Nanobody design against molybdopterin converting factor subunit 1

The target was molybdopterin converting factor subunit 1 from unclassified Euryarchaeota: MMQVQVRLFATYREIVGAGQLAWTLRDGTTVGQLVEAVLAKYPRLVGHGNRMLLAVNHEVVRSESVLREGDEVALLPPVSGGAR

The starting nanobody, numbered sequentially along its chain, was: QVQLVESGGALVQPGGSLRLSCAASGFTVSSSMMRWYRQAPGKEREWVATITSGDGSTAYEDSVKGRFTISRDDARNTVYLQMNSLKPEDTAVYYCAKLVFDRSRYYPYDSWGQGTQVTVSS

Backbone model:
């Protein structure tokens, strides 16, 4: 088991009611698997047709990126004029 | 390729019931988180219900709890929304949705079909 921190910004922070959540995961969990777990618990995060930007330790990553103990995963809503 | 086709929308009286269907192709519904959304005229699309991959845990928007039930039939690769005790405020286009990571895999988003119209009117 490992623990990561999920950072939530702007509208996502408002929906969840917190700017940061601790998340316990099995070793070898990917960013994509974490995102599915977060959206299962907080279903409104993606419900507006918006794209979510994924970052680990301040770097944009692919969904297949493997998480490690202590990683900081940021979930960022798209900026104005982004994909619709 | 992922395709979602909603059906079952109709005109019903208040207090009536409907079951919406979402036929899926290009993926297995039990291996994906599936959601229902709705959009009333002049309003933003809003989340209604979720069924998770695997164990099929469910969650609902407060205004539909106790009245709506999301379910799936893995053999038919279909997701359902059973709507009971319908009210005029449930009038909307209903969309089934699947979480998709795009080809770049930086941007998860919902993919959904064309929608099916539900109208609750006396």
């Amino acid at each position: 088991m490992m623990q990561v921190q999920v950072r939530l910004f702007a509208t996502y922070r408002e929906i969840v009611g917190a700017g940061q959540l601790a998340w316990t995961l099995r070793d070898g969990t990917t960013v994509g698997q974490l995102v599915e777990a977060v959206l299962a618990k907080y279903p409104r995060l993606v419900g507006h047709g918006n794209r979510m930007l994924l970052a680990v330790n301040h770097e944009v990553v692919r969904s297949e990126s493997v998480l490690r103990e202590g990683d900081e995963v940021a979930l960022l809503p798209p900026v104005s004029g982004g994909a619709r | 390729q992922v395709q979602l086709v909603e059906s079952g929308g109709a005109l019903v009286q208040p207090g009536g019931s409907l079951r919406l269907s979402c036929a899926a192709s290009g993926f297995t519904v039990s291996s994906s988180m599936m959601r229902w959304y709705r959009q009333a005229p002049g309003k933003e699309r809003e989340w209604v219900a979720t069924i998770t991959s695997g164990d099929g845990s469910t969650a609902y928007e407060d205004s539909v709890k106790g009245r709506f039930t999301i379910s799936r039939d893995d053999a038919r690769n279909t997701v359902y929304l059973q709507m009971n005790s319908l009210k005029p405020e449930d009038t909307a286009v209903y969309y089934c949705a699947k979480l998709v990571f795009d080809r770049s895999r930086y941007y998860p988003y919902d993919s959904w079909g064309q929608g099916t119209q539900v109208t609750v009117s006396s």

Every structure and outcome described here came from computed predictions of the interface, not from measurement.

1. Y106->L, in the binder's CDR3, left the ranking essentially unchanged. Neither the aromatic tyrosine nor the aliphatic leucine gave a reliable placement on the target, so there were no contacts to compare, and the tie said little about what this position preferred. The starting design remained the current lead.

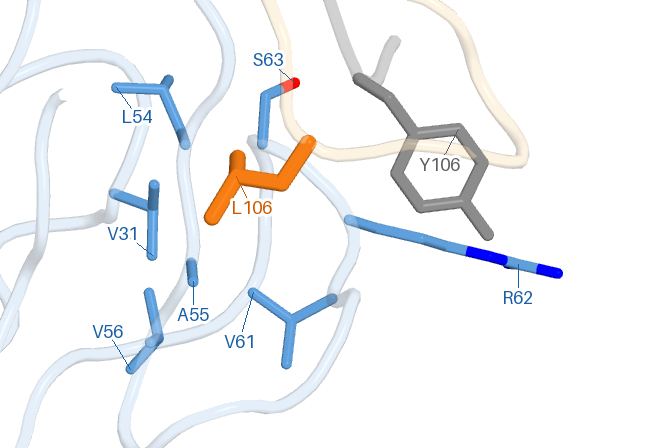
Y106->L near target L54, V61 and R62, with the old side chain in gray, the new one in orange and target residues in blue. These views use one predicted model apiece and draw its polar contacts as dashes; only those that persist from model to model count as bonds in the text.

2. P108->A, also in CDR3, ranked far better. The binder now settled into a credible pose, with a hydrogen bond between the backbones of A108 and target M52. Proline lacks an amide hydrogen and restricts the main chain, so replacing it probably freed the loop to pair with this target strand. The variant became the current lead.

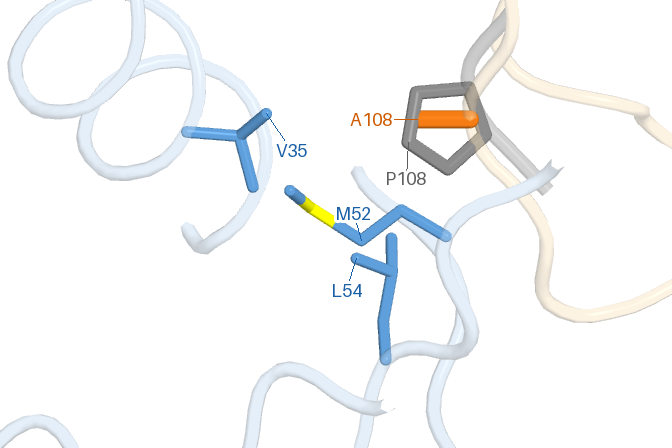
P108->A with target residues V35, M52 and L54.

3. A108->I underperformed the current lead in silico. The backbone bond to target M52 survived, the larger side chain touched target V35, M52 and L54, and the backbone of binder M33 gained a hydrogen bond to target E36. These added contacts did not explain the decline, although a bulkier residue may have strained the fit against the strand. Alanine was kept.

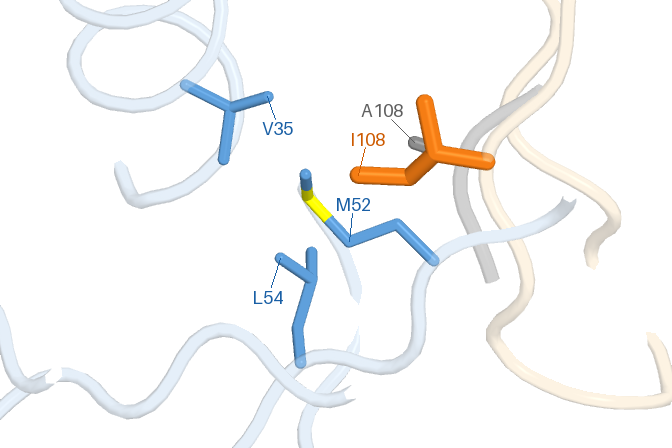
A108->I beside target V35, M52 and L54.

4. With R103->N in CDR3, predicted affinity rose. Arginine had made a hydrogen bond to target R62 through its backbone. Asparagine rested against R62 and hydrogen-bonded to target S63, including its backbone, and to E64, while binder Y107 lost contact with target L53. A short, neutral amide apparently suited this polar loop better than a long cation near another arginine. The edit joined A108 in the current lead.

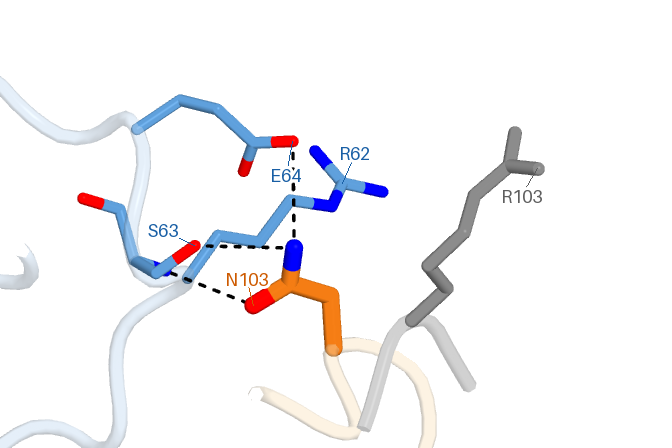
R103->N with target residues R62, S63 and E64.

5. F101->N, in CDR3, was strongly disfavored by the calculation. The phenyl ring had covered target G32 and V35 on a helix, L54 on a strand and S63 in a loop, whereas asparagine reached only S63. New contacts from binder N103 to target E64 and binder Y107 to target L53 evidently could not replace that largely nonpolar packing.

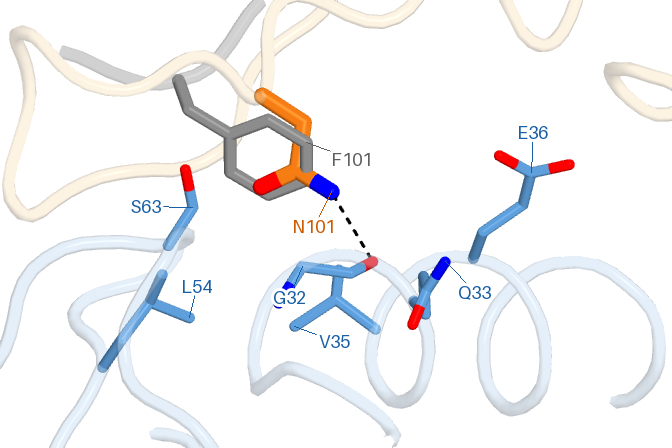
F101->N among target G32, V35, L54 and S63.

6. F101->T ranked far worse than the current lead. Threonine touched target S63 and hydrogen-bonded to it, and binder Y107 picked up target M52 and L53. However, the ring's contacts with target G32, V35 and L54 were gone. A hydrogen bond at the edge of the patch seemed a poor exchange for covering its hydrophobic center.

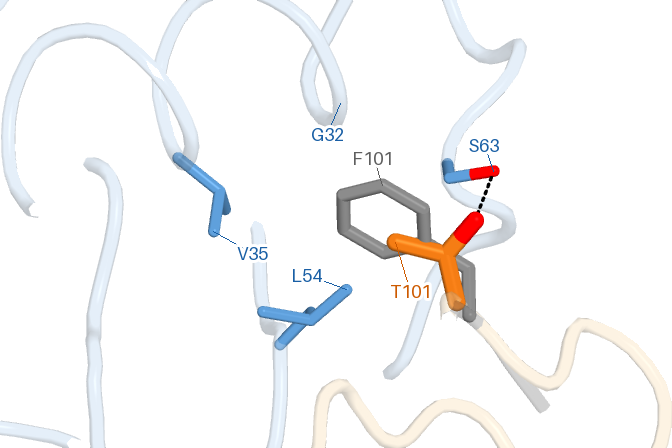
F101->T beside target G32, V35, L54 and S63.

7. F101->H was predicted to destabilize the complex greatly. Histidine preserved the contacts with target G32, V35 and S63 but did not reach L54. Its ring is smaller and more polar than that of phenylalanine, which suggested that the site needed reach and hydrophobicity as well as a flat shape. F101 stayed.

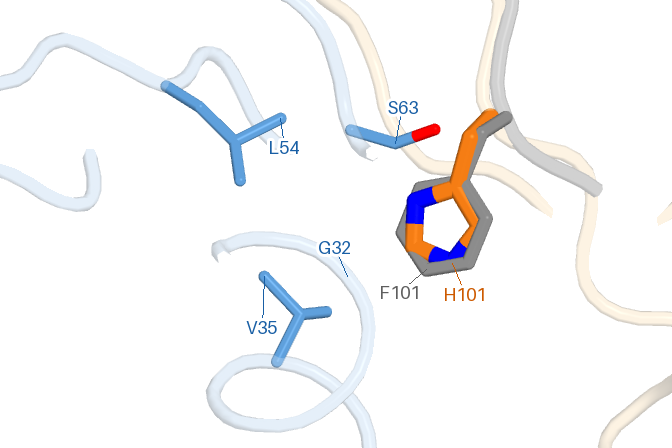
F101->H with target residues G32, V35, L54 and S63.

8. Predicted affinity fell sharply with Y106->E. In the current lead, tyrosine paired its backbone with that of target L54 and lay along target V60, V61 and R62. Glutamate kept the backbone bond and the V60 contact but lost the others, while binder Y107 regained target L53. No salt bridge to target R62 appeared, and a carboxylate was probably a poor cover for the valines.

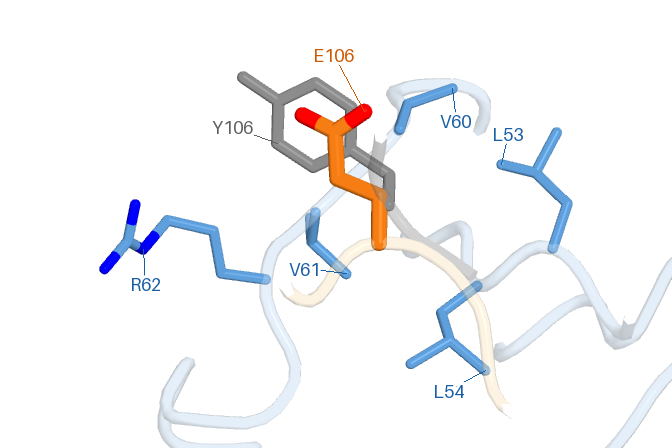
Y106->E near target L54, V60, V61 and R62.

9. A108->R underperformed by a wide margin in silico. Arginine retained the main-chain bond to target M52, lay against target V35, L39, V46 and M52, and hydrogen-bonded to the backbone of N50. The likely cost was fitting a large, charged group among hydrophobic residues with no acidic partner. Extra contacts did not make a better design.

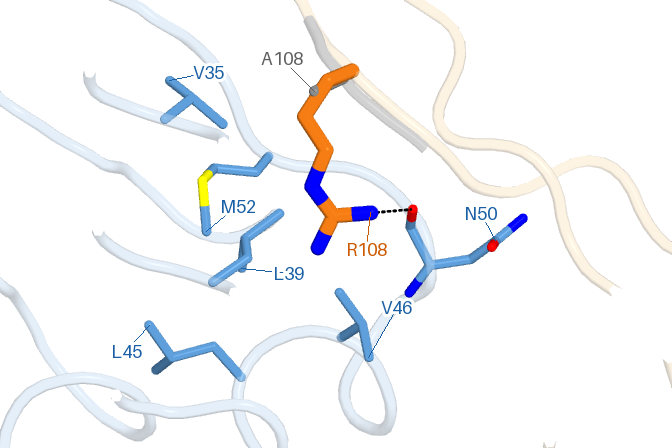
A108->R among target V35, L39, V46, N50 and M52.

10. Y106->W ranked worse. Tryptophan maintained the backbone bond to target L54 and the packing against V60 and V61, but gave up target R62. The penalty was milder than with glutamate, consistent with an aromatic face doing part of the job here and tyrosine having the better shape. The current lead kept Y106.

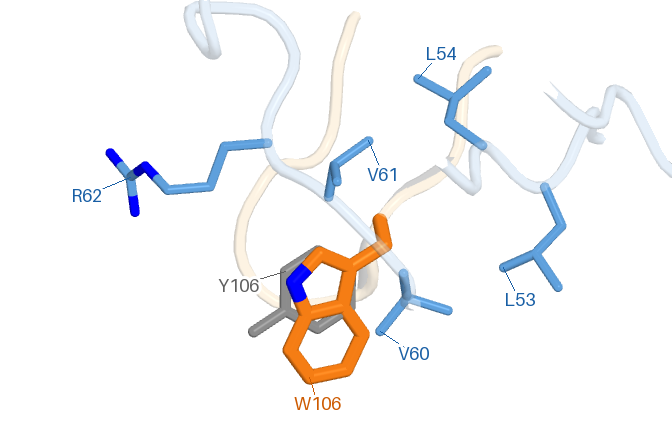
Y106->W with target residues L54, V60, V61 and R62.

11. The calculation disfavored L99->M, near the start of CDR3. Leucine had leaned on L39 of the target helix, whereas methionine contacted target V35 and E36 instead. Both side chains are hydrophobic, so the loss may have reflected the abandoned leucine pairing or the cost of ordering a more flexible chain. Leucine was retained.

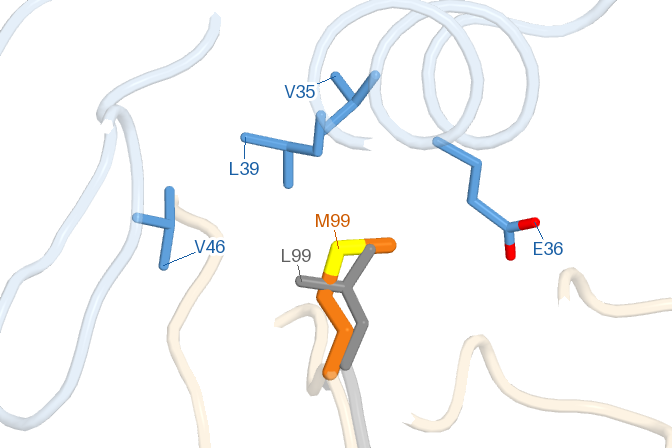
L99->M beside target V35, E36 and L39.

12. A108->D ranked far worse. Aspartate met target R51 in a salt bridge, and the binder shifted its pose. The backbone bond to target M52 passed from position 108 to binder Y107, and binder Y106 gained target L53. Meanwhile, binder M33 lost target A40, binder F101 lost target G32, and binder N103 lost a hydrogen bond to target S63. The new charge pair seemed to come at the expense of the wider fit.

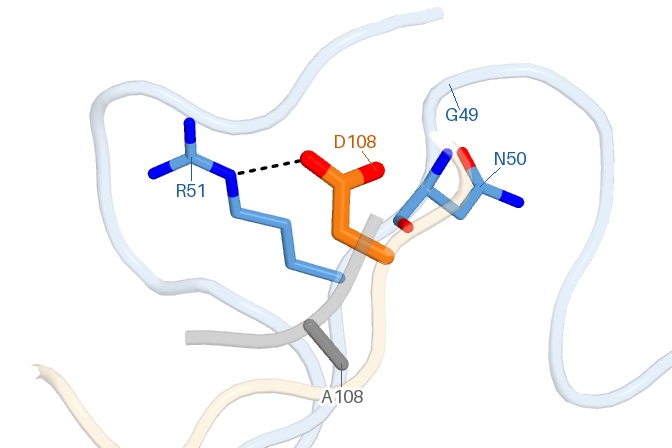
A108->D near target G49, N50 and R51, with the old binder laid onto the new pose.

13. Y106->I caused a large drop in predicted affinity. Isoleucine held the backbone bond to target L54 and touched L53, V60 and R62, but not V61. Binder Y107 gained target L53, while binder Y37 left target G47 and binder N103 lost both its packing against target R62 and its bond to the S63 backbone. A branched side chain in place of the flat ring apparently unsettled other parts of the interface.

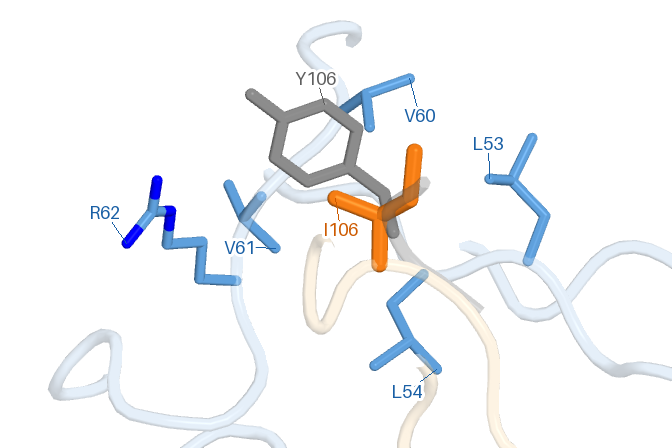
Y106->I among target L53, L54, V60, V61 and R62.

14. F101->L was heavily disfavored by the calculation. Leucine still touched target G32 and S63 but missed V35 and L54, so hydrophobic character alone was not enough. Asparagine, threonine, histidine and leucine had all lost target L54, suggesting that phenylalanine was valuable because it spanned the gap from helix to strand.

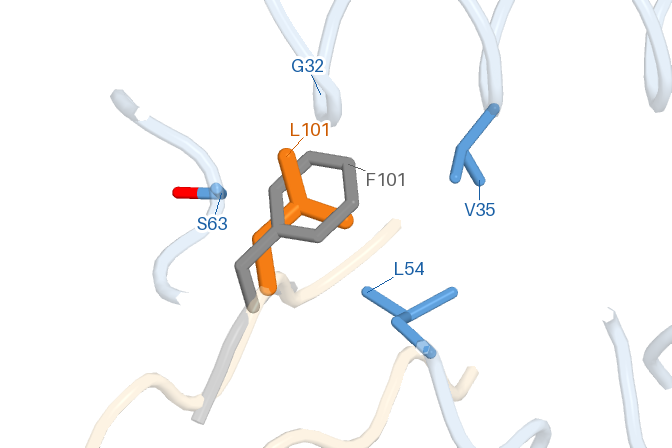
F101->L near target G32, V35, L54 and S63.

15. Y107->Q, in CDR3, outperformed the current lead in silico. Tyrosine had simply rested against target R51. Glutamine kept that contact, hydrogen-bonded to R51 and reached target M52 and L53, while binder D102 gained a salt bridge with R51. The slimmer amide may have let the arginine engage both polar partners. The edit was carried forward with A108 and N103.

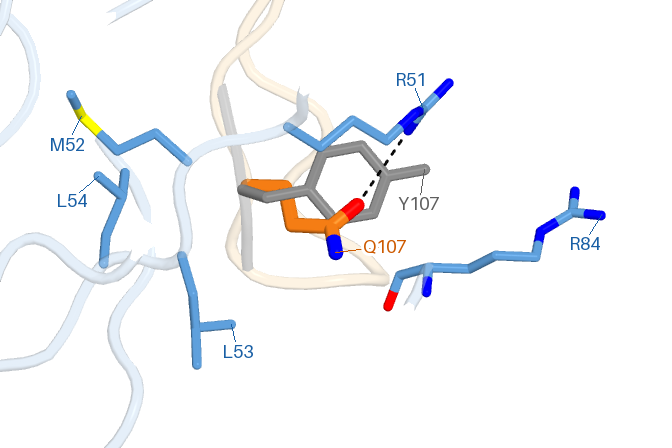
Y107->Q with target residues R51, M52 and L53.

16. A108->L was predicted to destabilize the complex relative to the updated lead. Leucine preserved the backbone bond to target M52 and added contacts with target V35, V46, M52 and L54. As with isoleucine, the contacts alone did not account for the result. One reading was that close backbone pairing left little room for bulk, even when it was hydrophobic. Alanine stayed.

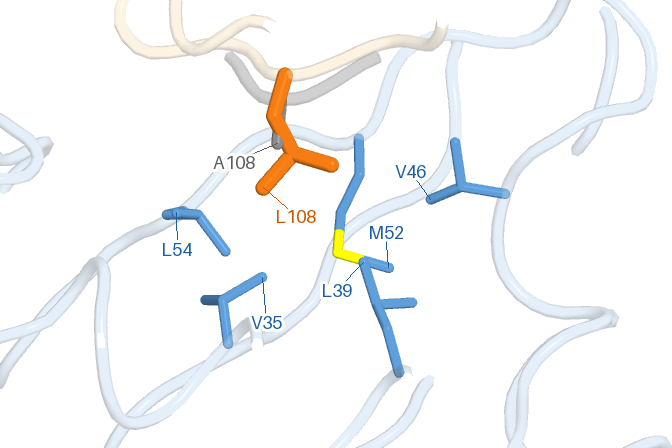
A108->L among target V35, V46, M52 and L54.

17. Y109->K, in CDR3, ranked worse. Both side chains lay against target R51, but lysine brought a positive charge close to that of the arginine. The framework residue Y37 of the binder also lost its contact with target G47. Repulsion was a plausible cause, and the neutral tyrosine was kept.

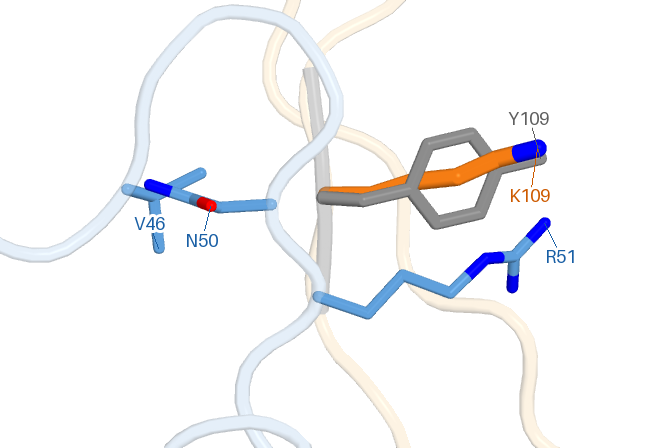
Y109->K beside target V46, N50 and R51.

18. With M33->R in CDR1, predicted affinity fell steeply. Methionine had lain along E36, L39 and A40 of the target helix, whereas the arginine variant could no longer be placed reliably on the target. That left no new contacts to interpret, although a charged group may have been unsuited to this partly nonpolar surface despite the nearby glutamate.

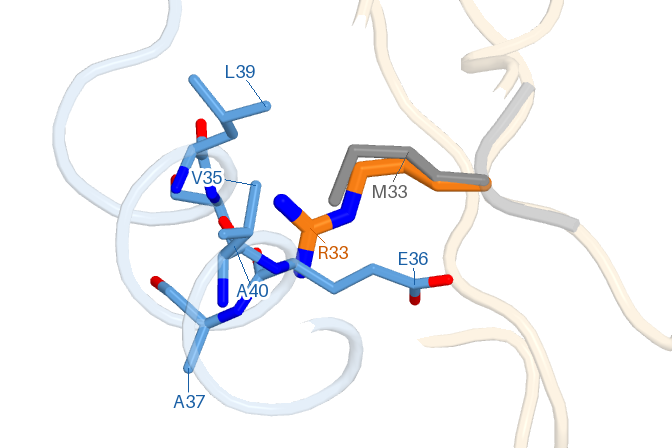
M33->R near target E36, L39 and A40, with the variant laid onto the earlier design's pose.

19. D102->T, in CDR3, ranked far worse than the current lead. Aspartate had formed a salt bridge with target R51, which threonine only grazed. Binder Q107 also lost its hydrogen bond to R51, and a new bond from the backbone of binder S53 to target E36 did not compensate. Binder D102 and Q107 thus appeared to hold the arginine cooperatively, and aspartate was retained.

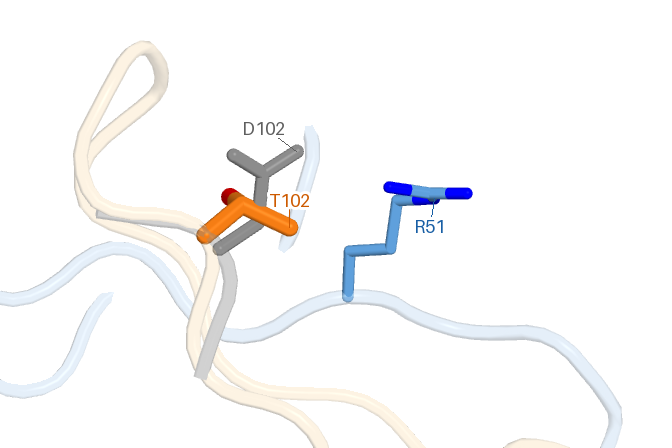
D102->T with target residue R51.

The best design overall carried R103->N + Y107->Q + P108->A. It ranked far better than the start and had a confidently predicted interface.

Its sequence was: QVQLVESGGALVQPGGSLRLSCAASGFTVSSSMMRWYRQAPGKEREWVATITSGDGSTAYEDSVKGRFTISRDDARNTVYLQMNSLKPEDTAVYYCAKLVFDNSRYQAYDSWGQGTQVTVSS

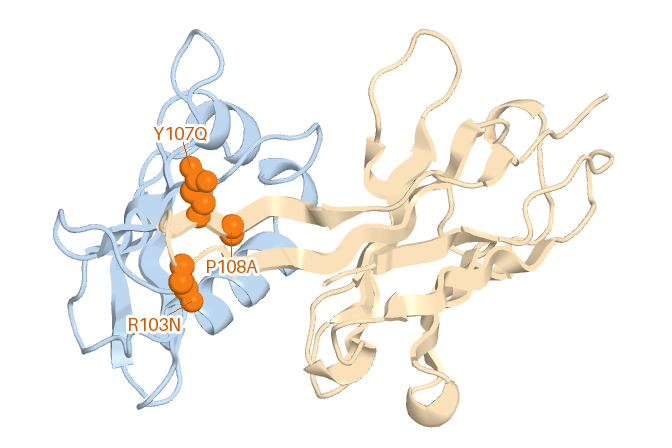
The final complex, with the target in pale blue, the binder in pale orange and the side chains that differ from the start as orange spheres.

Taken together, the predictions favored a CDR3 that paired its backbone with the target strand, through binder positions 108 and 106 to target M52 and L54. Position 108 did best with a small alanine. Proline gave no reliable pose, larger hydrophobic residues ranked worse, and charged ones far worse. Aromatic side chains covered the neighboring surfaces: phenylalanine at 101 bridged target V35 and L54, and tyrosine at 106 lay along target V60 to R62. Once a pose was established, every substitute tried at these positions was disfavored.

The polar sites favored matched partners. Target R51 was best served by an acid at binder 102, an amide at 107 and a neutral ring rather than a cation at 109, while the target loop from R62 to E64 suited a short hydrogen-bonding residue at 103. Against the target helix, the calculation preferred the hydrophobic M33 and L99. Binder R35, Y37, W47, D110 and W112 also contacted the target between P43 and H48, and binder S53 bonded to target E36, but their preferences were untested. Above all, the predictions argued against adding bulk or charge at 108, shrinking the rings at 101 and 106, placing arginine at 33, and removing the acid that faced target R51.